# A minibinder interface on a TetR-like C-terminal domain

A surface of small side chains and exposed backbone poses a chemical problem: a binder has to cover nonpolar patches while making up for the water it strips from polar groups. The site considered here, on the TetR-like C-terminal domain-containing protein from Actinomyces oris, mixes such surface with larger hydrophobic and charged residues across helices and loops. The binder has 64 residues, folded as two helices joined by a loop. All structures and effects on binding are computed, not measured.

Target sequence: MSDLVRGVSVRAVDELADRLAASVMGLAGPDALRALADAYRGFAHAHPGLYPMTQVPAEASDGSLSPLRSSAAQRTVAIVTAALGGYRIPEDRIIDAMRMTRASLHGFVDIEVHGGFAMNAPIDVSFATLVDSLDAALVALGEQ

Starting binder sequence: SLREIRARYIDKAIEDFFEKNREPKAKLPAGPADDPEAYSEELEKELYRYIRRAYLEAEKEAAS

In silico complex, binder last:
Amino acid sequence: MSDLVRGVSVRAVDELADRLAASVMGLAGPDALRALADAYRGFAHAHPGLYPMTQVPAEASDGSLSPLRSSAAQRTVAIVTAALGGYRIPEDRIIDAMRMTRASLHGFVDIEVHGGFAMNAPIDVSFATLVDSLDAALVALGEQ
Amino acid sequence: SLREIRARYIDKAIEDFFEKNREPKAKLPAGPADDPEAYSEELEKELYRYIRRAYLEAEKEAAS
Repeated sequence: MSDLVRGVSVRAVDELADRLAASVMGLAGPDALRALADAYRGFAHAHPGLYPMTQVPAEASDGSLSPLRSSAAQRTVAIVTAALGGYRIPEDRIIDAMRMTRASLHGFVDIEVHGGFAMNAPIDVSFATLVDSLDAALVALGEQ
Repeated sequence: SLREIRARYIDKAIEDFFEKNREPKAKLPAGPADDPEAYSEELEKELYRYIRRAYLEAEKEAAS
């Protein structure tokens, strides 16, 4: 039973990592961030049942929880880190930058997939505004 | 192209990082037994160092 649940979660994270890598790899700065954000949003829309599985910590076969214990989760972290590499963020700020990026993208797409944006304003414009704001914040962190 | 060169160096850096860090390292600044959260943070910062090195190496190759 736990092996089946872990298998589904690992496959979901693997599929997200594949989509992110295909879109982002080799890009830098704003281009990488936009590709990352679009791939993240696209995955959530294409796979609304699997997307939540990518956001819960995967339990190792021995029952322990660690951010580095799942190779699929490690790949996702590595791809996001690679996407942010062009901003030259100080080493002591990289964890904050990664958390800001994940939380912002997750918050937006989770609300969107569950129909939480009911007003008439175009959602695509709001998402572009979020990405532009993230870019500006990452630039500011890289200037420190 | 710079994108293709960068992709190659980043792929290599990620592979090298995970191969080096398959097991907890006793030589990290705050070993796992003393402070597991700090150990996890140091591993994530090490990954970032590998990524930044890959960026610099790709720029160097693209310029040569």

Each trial makes one replacement in the working design, meaning the best binder so far, and is compared with it.

## The paired binder helices

The first trial, I51K, replaces an isoleucine on the binder's second helix that rests against target Thr81 and Ala82. Under I51K, the predicted affinity moves sharply downward. The variant has no reliable placement on the target, so its contacts are unknown. A likely cause is the cost of burying a charge where a nonpolar side chain fits.

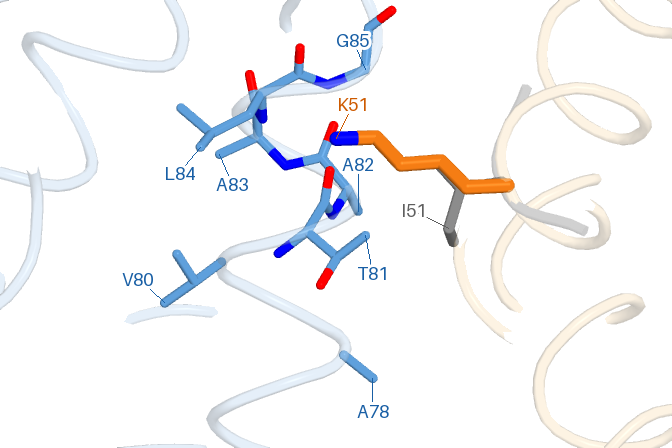
I51K laid onto the earlier design's pose near target Thr81 and Ala82, with the old side chain gray, the new one orange and target residues blue. Only one of the repeated predictions is pictured each time, with dashes for its possible hydrogen bonds; only those that persist from model to model count as bonds in the text.

K25L changes a lysine on the binder's first helix that has no consistent contact with the target. After K25L, the binder is expected to show a gain in affinity over the working design. Leu25 lies against target Gln74, the pose shifts, and binder Arg3 gains a hydrogen bond to the backbone of target Ser23. Leucine may offer the glutamine a firmer surface than flexible lysine does. K25L is carried forward.

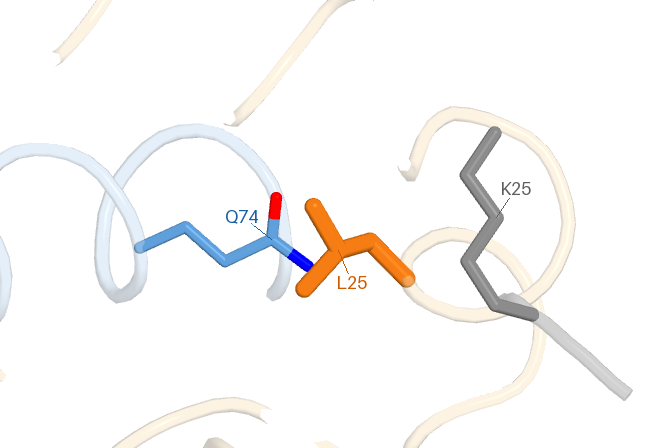
K25L beside target Gln74, with the old binder laid onto the new pose.

R52G removes a second-helix side chain that hydrogen-bonds to the backbone of target Gly85 and lies along Gly85 and Arg88, close to the latter's like charge. Note on R52G: predicted binding goes down steeply. No dependable pose emerges. Any relief from charge repulsion is probably outweighed by lost packing and by glycine's tendency to loosen a helix.

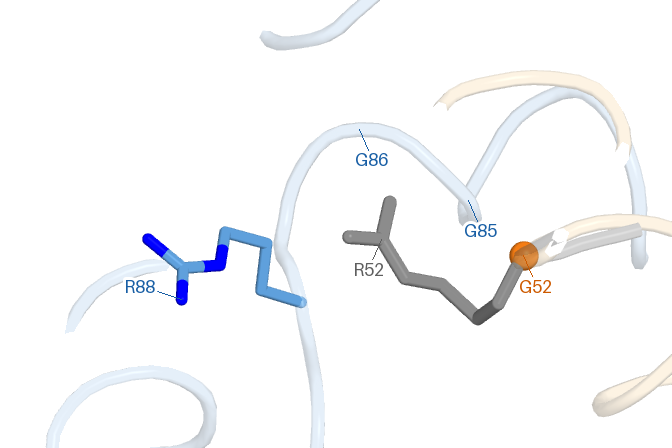
R52G laid onto the earlier design's pose, near target Gly85, Gly86 and Arg88.

One turn away, Y48N replaces a binder tyrosine that contacts target Thr81, Ile89, Glu91 and Ile94 and hydrogen-bonds to the Ile89 backbone. The computed binding verdict for Y48N is much worsened. The binder can no longer be placed with confidence. Asparagine is plausibly too short to reach that backbone or to cover the surface beneath the ring.

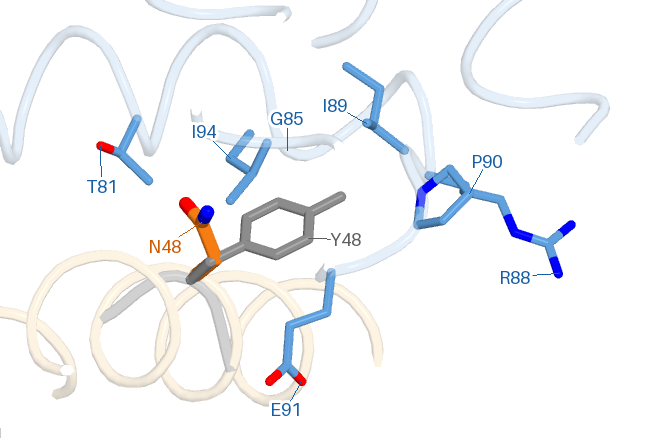
Y48N laid onto the earlier design's pose, among target Thr81, Ile89, Glu91 and Ile94.

Y55Q alters a tyrosine farther along the same helix, which hydrogen-bonds to the backbone of target Leu27, Ala82 and Gly86 and lies over Ala28, Gly85 and Gly86. Under Y55Q, the modelled affinity moves far downward. The prediction settles on no clear binding arrangement. Glycine and alanine leave room for a flat ring to approach the main chain, and glutamine probably cannot reproduce that fit.

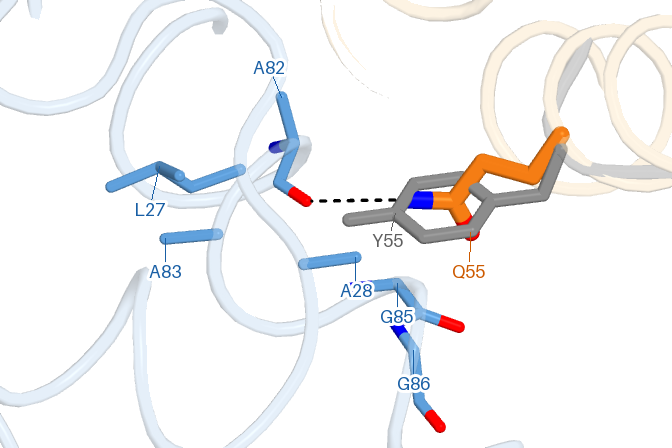
Y55Q with target Leu27, Ala28, Ala82, Gly85 and Gly86.

## The start of the first helix and the connecting loop

R3S shortens a binder arginine that hydrogen-bonds to the backbone of target Ser23 and Met25 and runs along Gly26 and Leu27. After R3S, the binder is predicted to show a large loss in affinity relative to the working design. Ser3 only grazes target Gly26 and Leu27, and binder Tyr55 loses its hydrogen bond to target Gly86. Serine appears to lack the reach needed to hold this target loop.

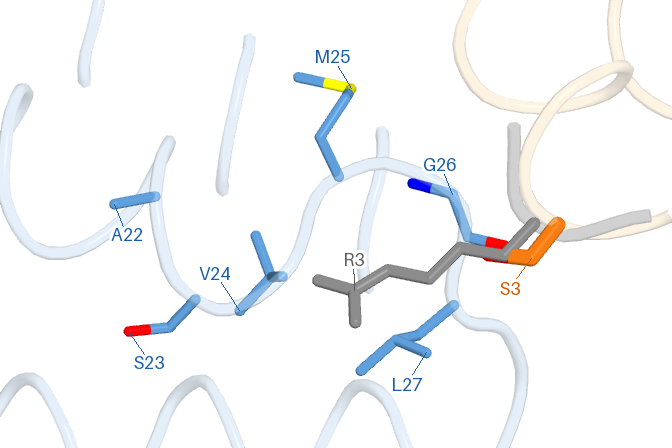
R3S with target Ser23, Met25, Gly26 and Leu27.

R6H changes the arginine one turn along, which bonds to the backbone of target Gly26 and leans on Gly26 and Ala28. Note on R6H: computed binding goes down. His6 keeps both the bond and the packing at Gly26 but no longer reaches Ala28. Binder Asp34 gains a hydrogen bond to target Gln55, while binder Tyr55 loses its bond to target Gly86. Histidine seems to do only part of the arginine's job.

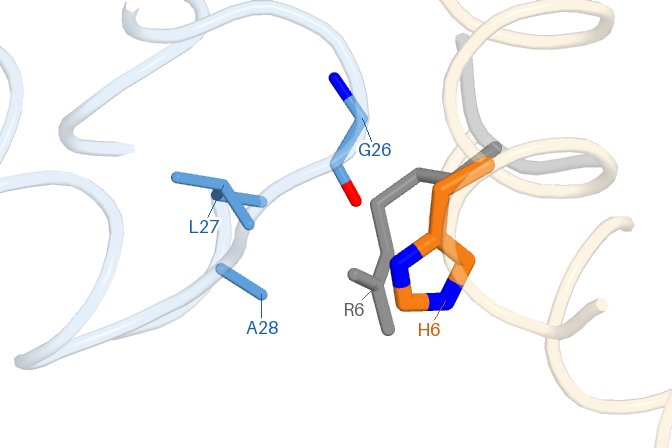
R6H with target Gly26, Leu27 and Ala28.

In the binder's loop, D34E lengthens an aspartate that has no lasting target contact. The predicted binding verdict for D34E is about steady. The pose shifts, but Glu34 also finds no regular partner, suggesting that a longer acid offers nothing more here. The working design is unchanged.

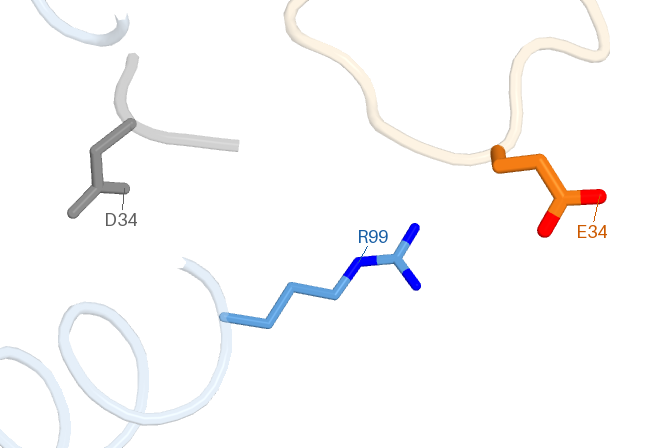
D34E near target Arg99, with the old binder laid onto the new pose.

R3F puts an aromatic ring in place of the binder arginine that bonds to the backbone of target Ser23 and Met25. Under R3F, the expected affinity moves a long way downward. Phe3 still covers target Gly26 and Leu27 but cannot donate those hydrogen bonds. Binder Ala7 and Ile10 come away from target Met25, and binder Tyr55 loses its bond to target Gly86. Taken with R3S, this suggests that the position needs both length and hydrogen-bond donors.

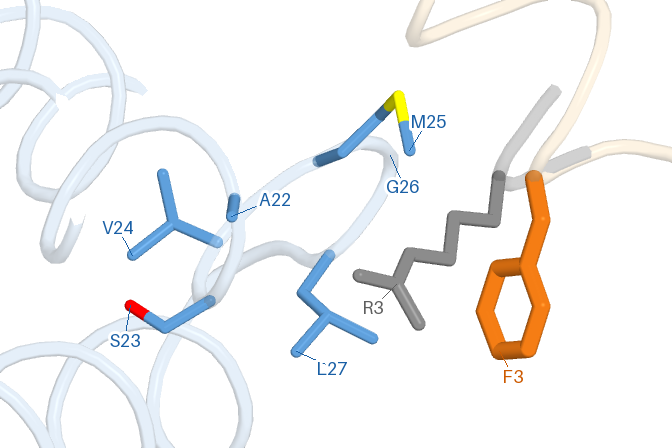
R3F beside the target stretch from Ala22 to Leu27.

R6G strips away the binder side chain that contacts target Gly26 and Ala28 and bonds to the Gly26 backbone. After R6G, the modelled binder shows a severe loss in affinity relative to the working design. Its position on the target becomes uncertain. The milder loss with histidine suggests that the contact with Gly26 matters, although glycine may also destabilize the helix.

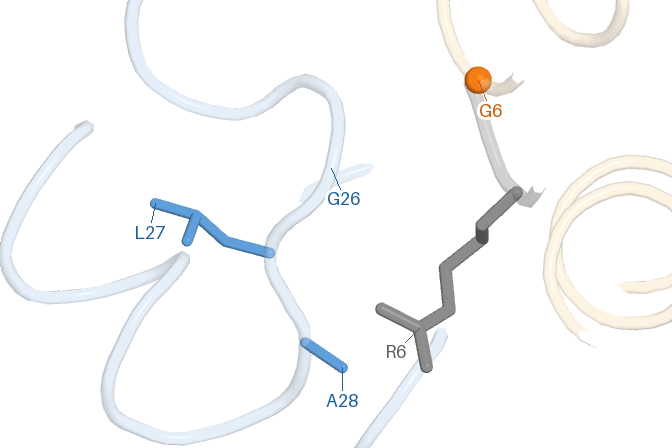
R6G beside the target loop residues Gly26, Leu27 and Ala28.

D34F exchanges the binder's loop aspartate, still without a stable target partner, for phenylalanine. Note on D34F: predicted binding goes up. Phe34 nestles among target Tyr40, Val80, Thr101, Arg102 and Leu105, and its backbone hydrogen-bonds to target Thr76. Binder Leu28 and Ala30 now engage target Ser70, and binder Pro36 meets target Arg99. The ring probably anchors the loop in a largely nonpolar pocket that suits neither aspartate nor glutamate. D34F joins K25L in the working design.

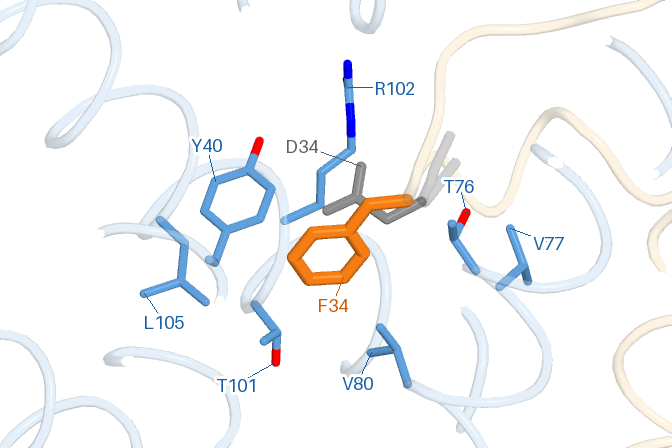
D34F with target Tyr40, Thr76, Val80, Thr101, Arg102 and Leu105.

## The second helix and the loop leading into it

Y55W enlarges the binder ring that covers target Ala28, Gly85 and Gly86, where tyrosine bonds to the backbone of target Leu27, Ala82 and Gly86. The modelled binding verdict for Y55W is worsened. Trp55 covers the same residues without the hydrogen bonds, and binder Arg52 stops resting against target Gly85. Since glutamine also fares poorly, the site seems to favor tyrosine's combination of ring and hydroxyl.

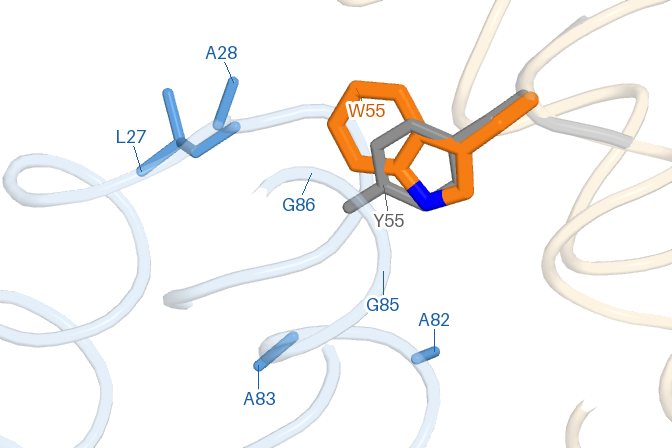
Y55W with target Leu27, Ala28, Ala82, Gly85 and Gly86.

D35G removes a binder loop aspartate that lies against target Arg102 and forms a salt bridge with it. Under D35G, the computed affinity hardly moves. Gly35 just brushes target Val77 and Arg102. Binder Pro32 picks up contact with Arg102, while binder Leu28 and Phe34 lose their backbone bonds to target Ser70 and Thr76, respectively. The salt bridge may be worth little, or the new packing may offset the losses. Asp35 stays.

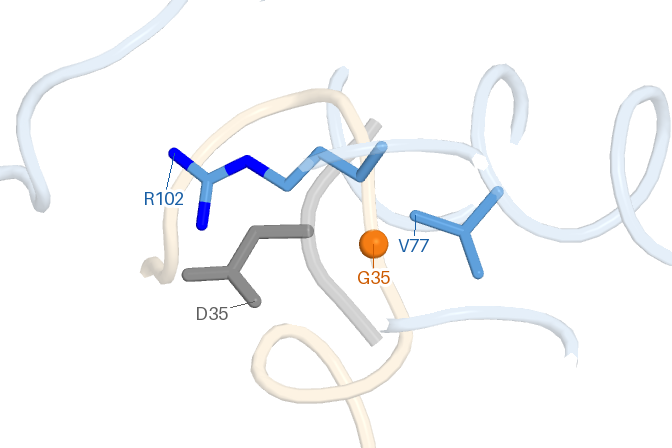
D35G with target Val77 and Arg102.

E44L replaces a second-helix glutamate that hydrogen-bonds to target Thr81 and touches target Ile95. After E44L, the binder is predicted to show a gain in affinity over the working design. Leu44 keeps the Ile95 contact and gives up the hydrogen bond. Binder Ile51 gains packing against target Thr81, and binder Leu28 loses its backbone bond to target Ser70. Beside an isoleucine, removing water from a carboxylate probably costs more than its hydrogen bond repays. E44L is carried forward.

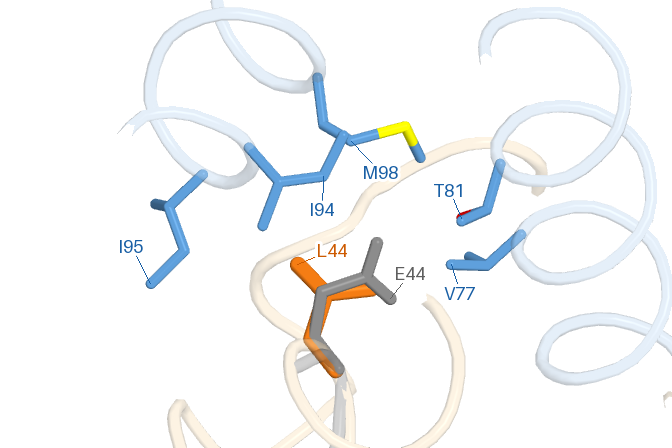
E44L with target Thr81, Ile94, Ile95 and Met98.

R49Y changes a second-helix arginine that lies against target Glu91 in a salt bridge. Note on R49Y: modelled binding stays roughly put. Tyr49 makes no persistent contact with the target, so the ion pair appears dispensable, as is common when water competes for both charges. The working design keeps Arg49.

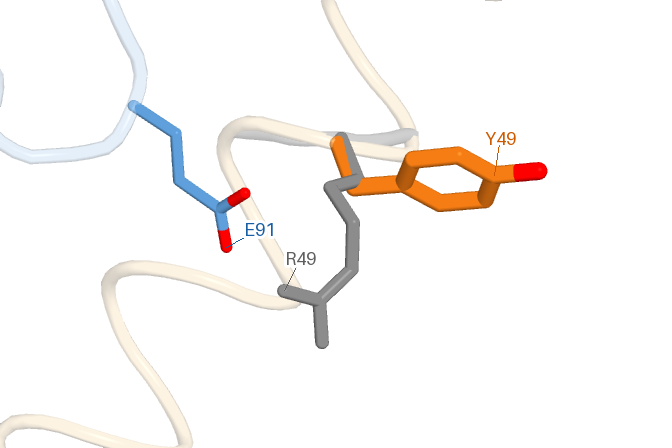
R49Y with target Glu91.

E37Q neutralizes a binder loop glutamate that forms a salt bridge with target Arg99. The expected binding verdict for E37Q is essentially steady. Gln37 has no regular partner. Binder Asp35 gains a salt bridge with target Arg102, and binder Leu28 and Ala33 gain contacts with target Ser70 and Thr76, respectively. Meanwhile binder Phe18 leaves target Arg75, and binder Pro36 leaves target Arg99 and Arg102. These exchanges may roughly cancel, and Glu37 is retained.

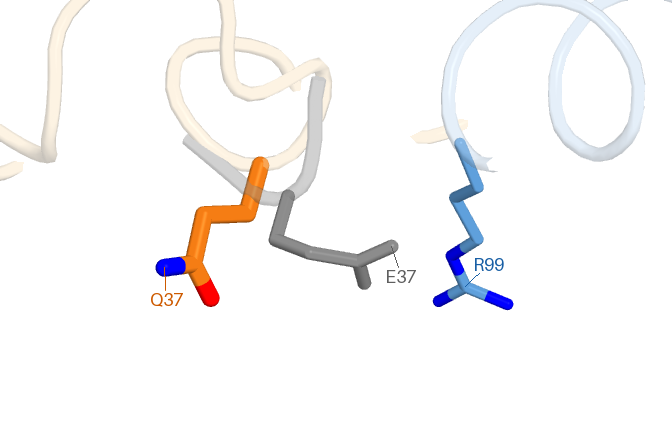
E37Q with target Arg99.

Y48Q replaces the binder tyrosine that spans target Thr81, Ile89, Glu91 and Ile94 and bonds to the Ile89 backbone. Under Y48Q, the predicted affinity does not move appreciably. Gln48 keeps the backbone bond and the contact with Ile94, which binder Leu44 now also touches. Binder Arg49 and Ile51 lose packing against target Glu91 and Thr81, respectively, and binder Arg52 loses its bond to target Gly85. Glutamine may reach where the shorter asparagine cannot. However, Y48N is tested without binder Phe34 and Leu44, which could cushion the change here. Tyr48 stays.

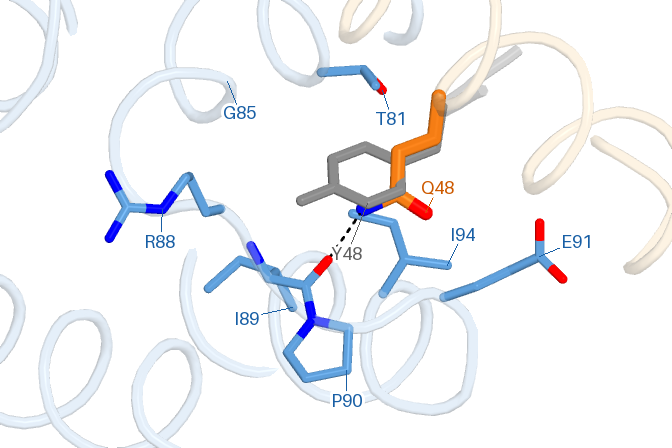
Y48Q with target Thr81, Ile89, Glu91 and Ile94.

## The whole interface

The best design overall carries K25L, D34F and E44L. It is predicted to bind far better than the starting binder, and its interface is modelled with confidence.

Final binder sequence: SLREIRARYIDKAIEDFFEKNREPLAKLPAGPAFDPEAYSEELLKELYRYIRRAYLEAEKEAAS

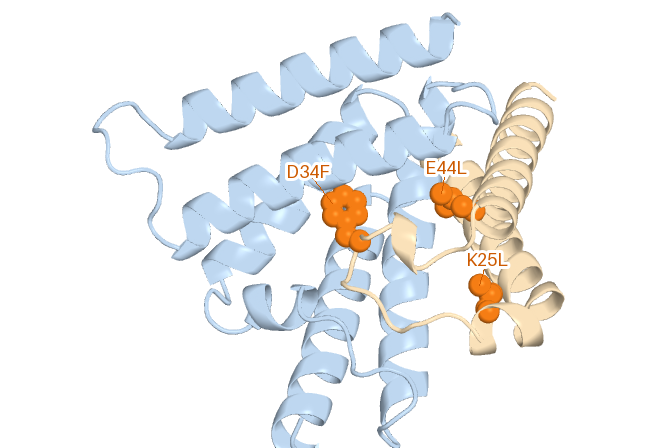
The final complex, with the target pale blue, the binder pale orange and the side chains that differ from the start as orange spheres.

The predictions favor a binder that reaches the target's exposed backbone with long hydrogen-bonding side chains. Binder Arg3 and Arg6 serve the target stretch from Ser23 to Ala28, and binder Tyr55 links that stretch to target Ala82 and Gly86. Binder position 48 appears to need enough reach to bond to target Ile89, which tyrosine supplies, as does glutamine in the best design. Arginine is strongly preferred to glycine at binder position 52, although its hydrogen bond alone seems not to be essential.

The predictions also favor nonpolar side chains at several binder positions: Phe34 in the pocket lined by target Tyr40, Val80 and Leu105, Leu44 beside target Ile95, Ile51 over target Thr81 and Ala82, and Leu25 against target Gln74. The salt bridges from binder positions 35, 37 and 49 can each be given up singly with little computed effect. The choices to avoid are a charge at binder positions 34, 44 or 51, glycine at helical positions 6 or 52, and side chains at 3, 48 or 55 that lack the length or geometry to hydrogen-bond to the target's backbone.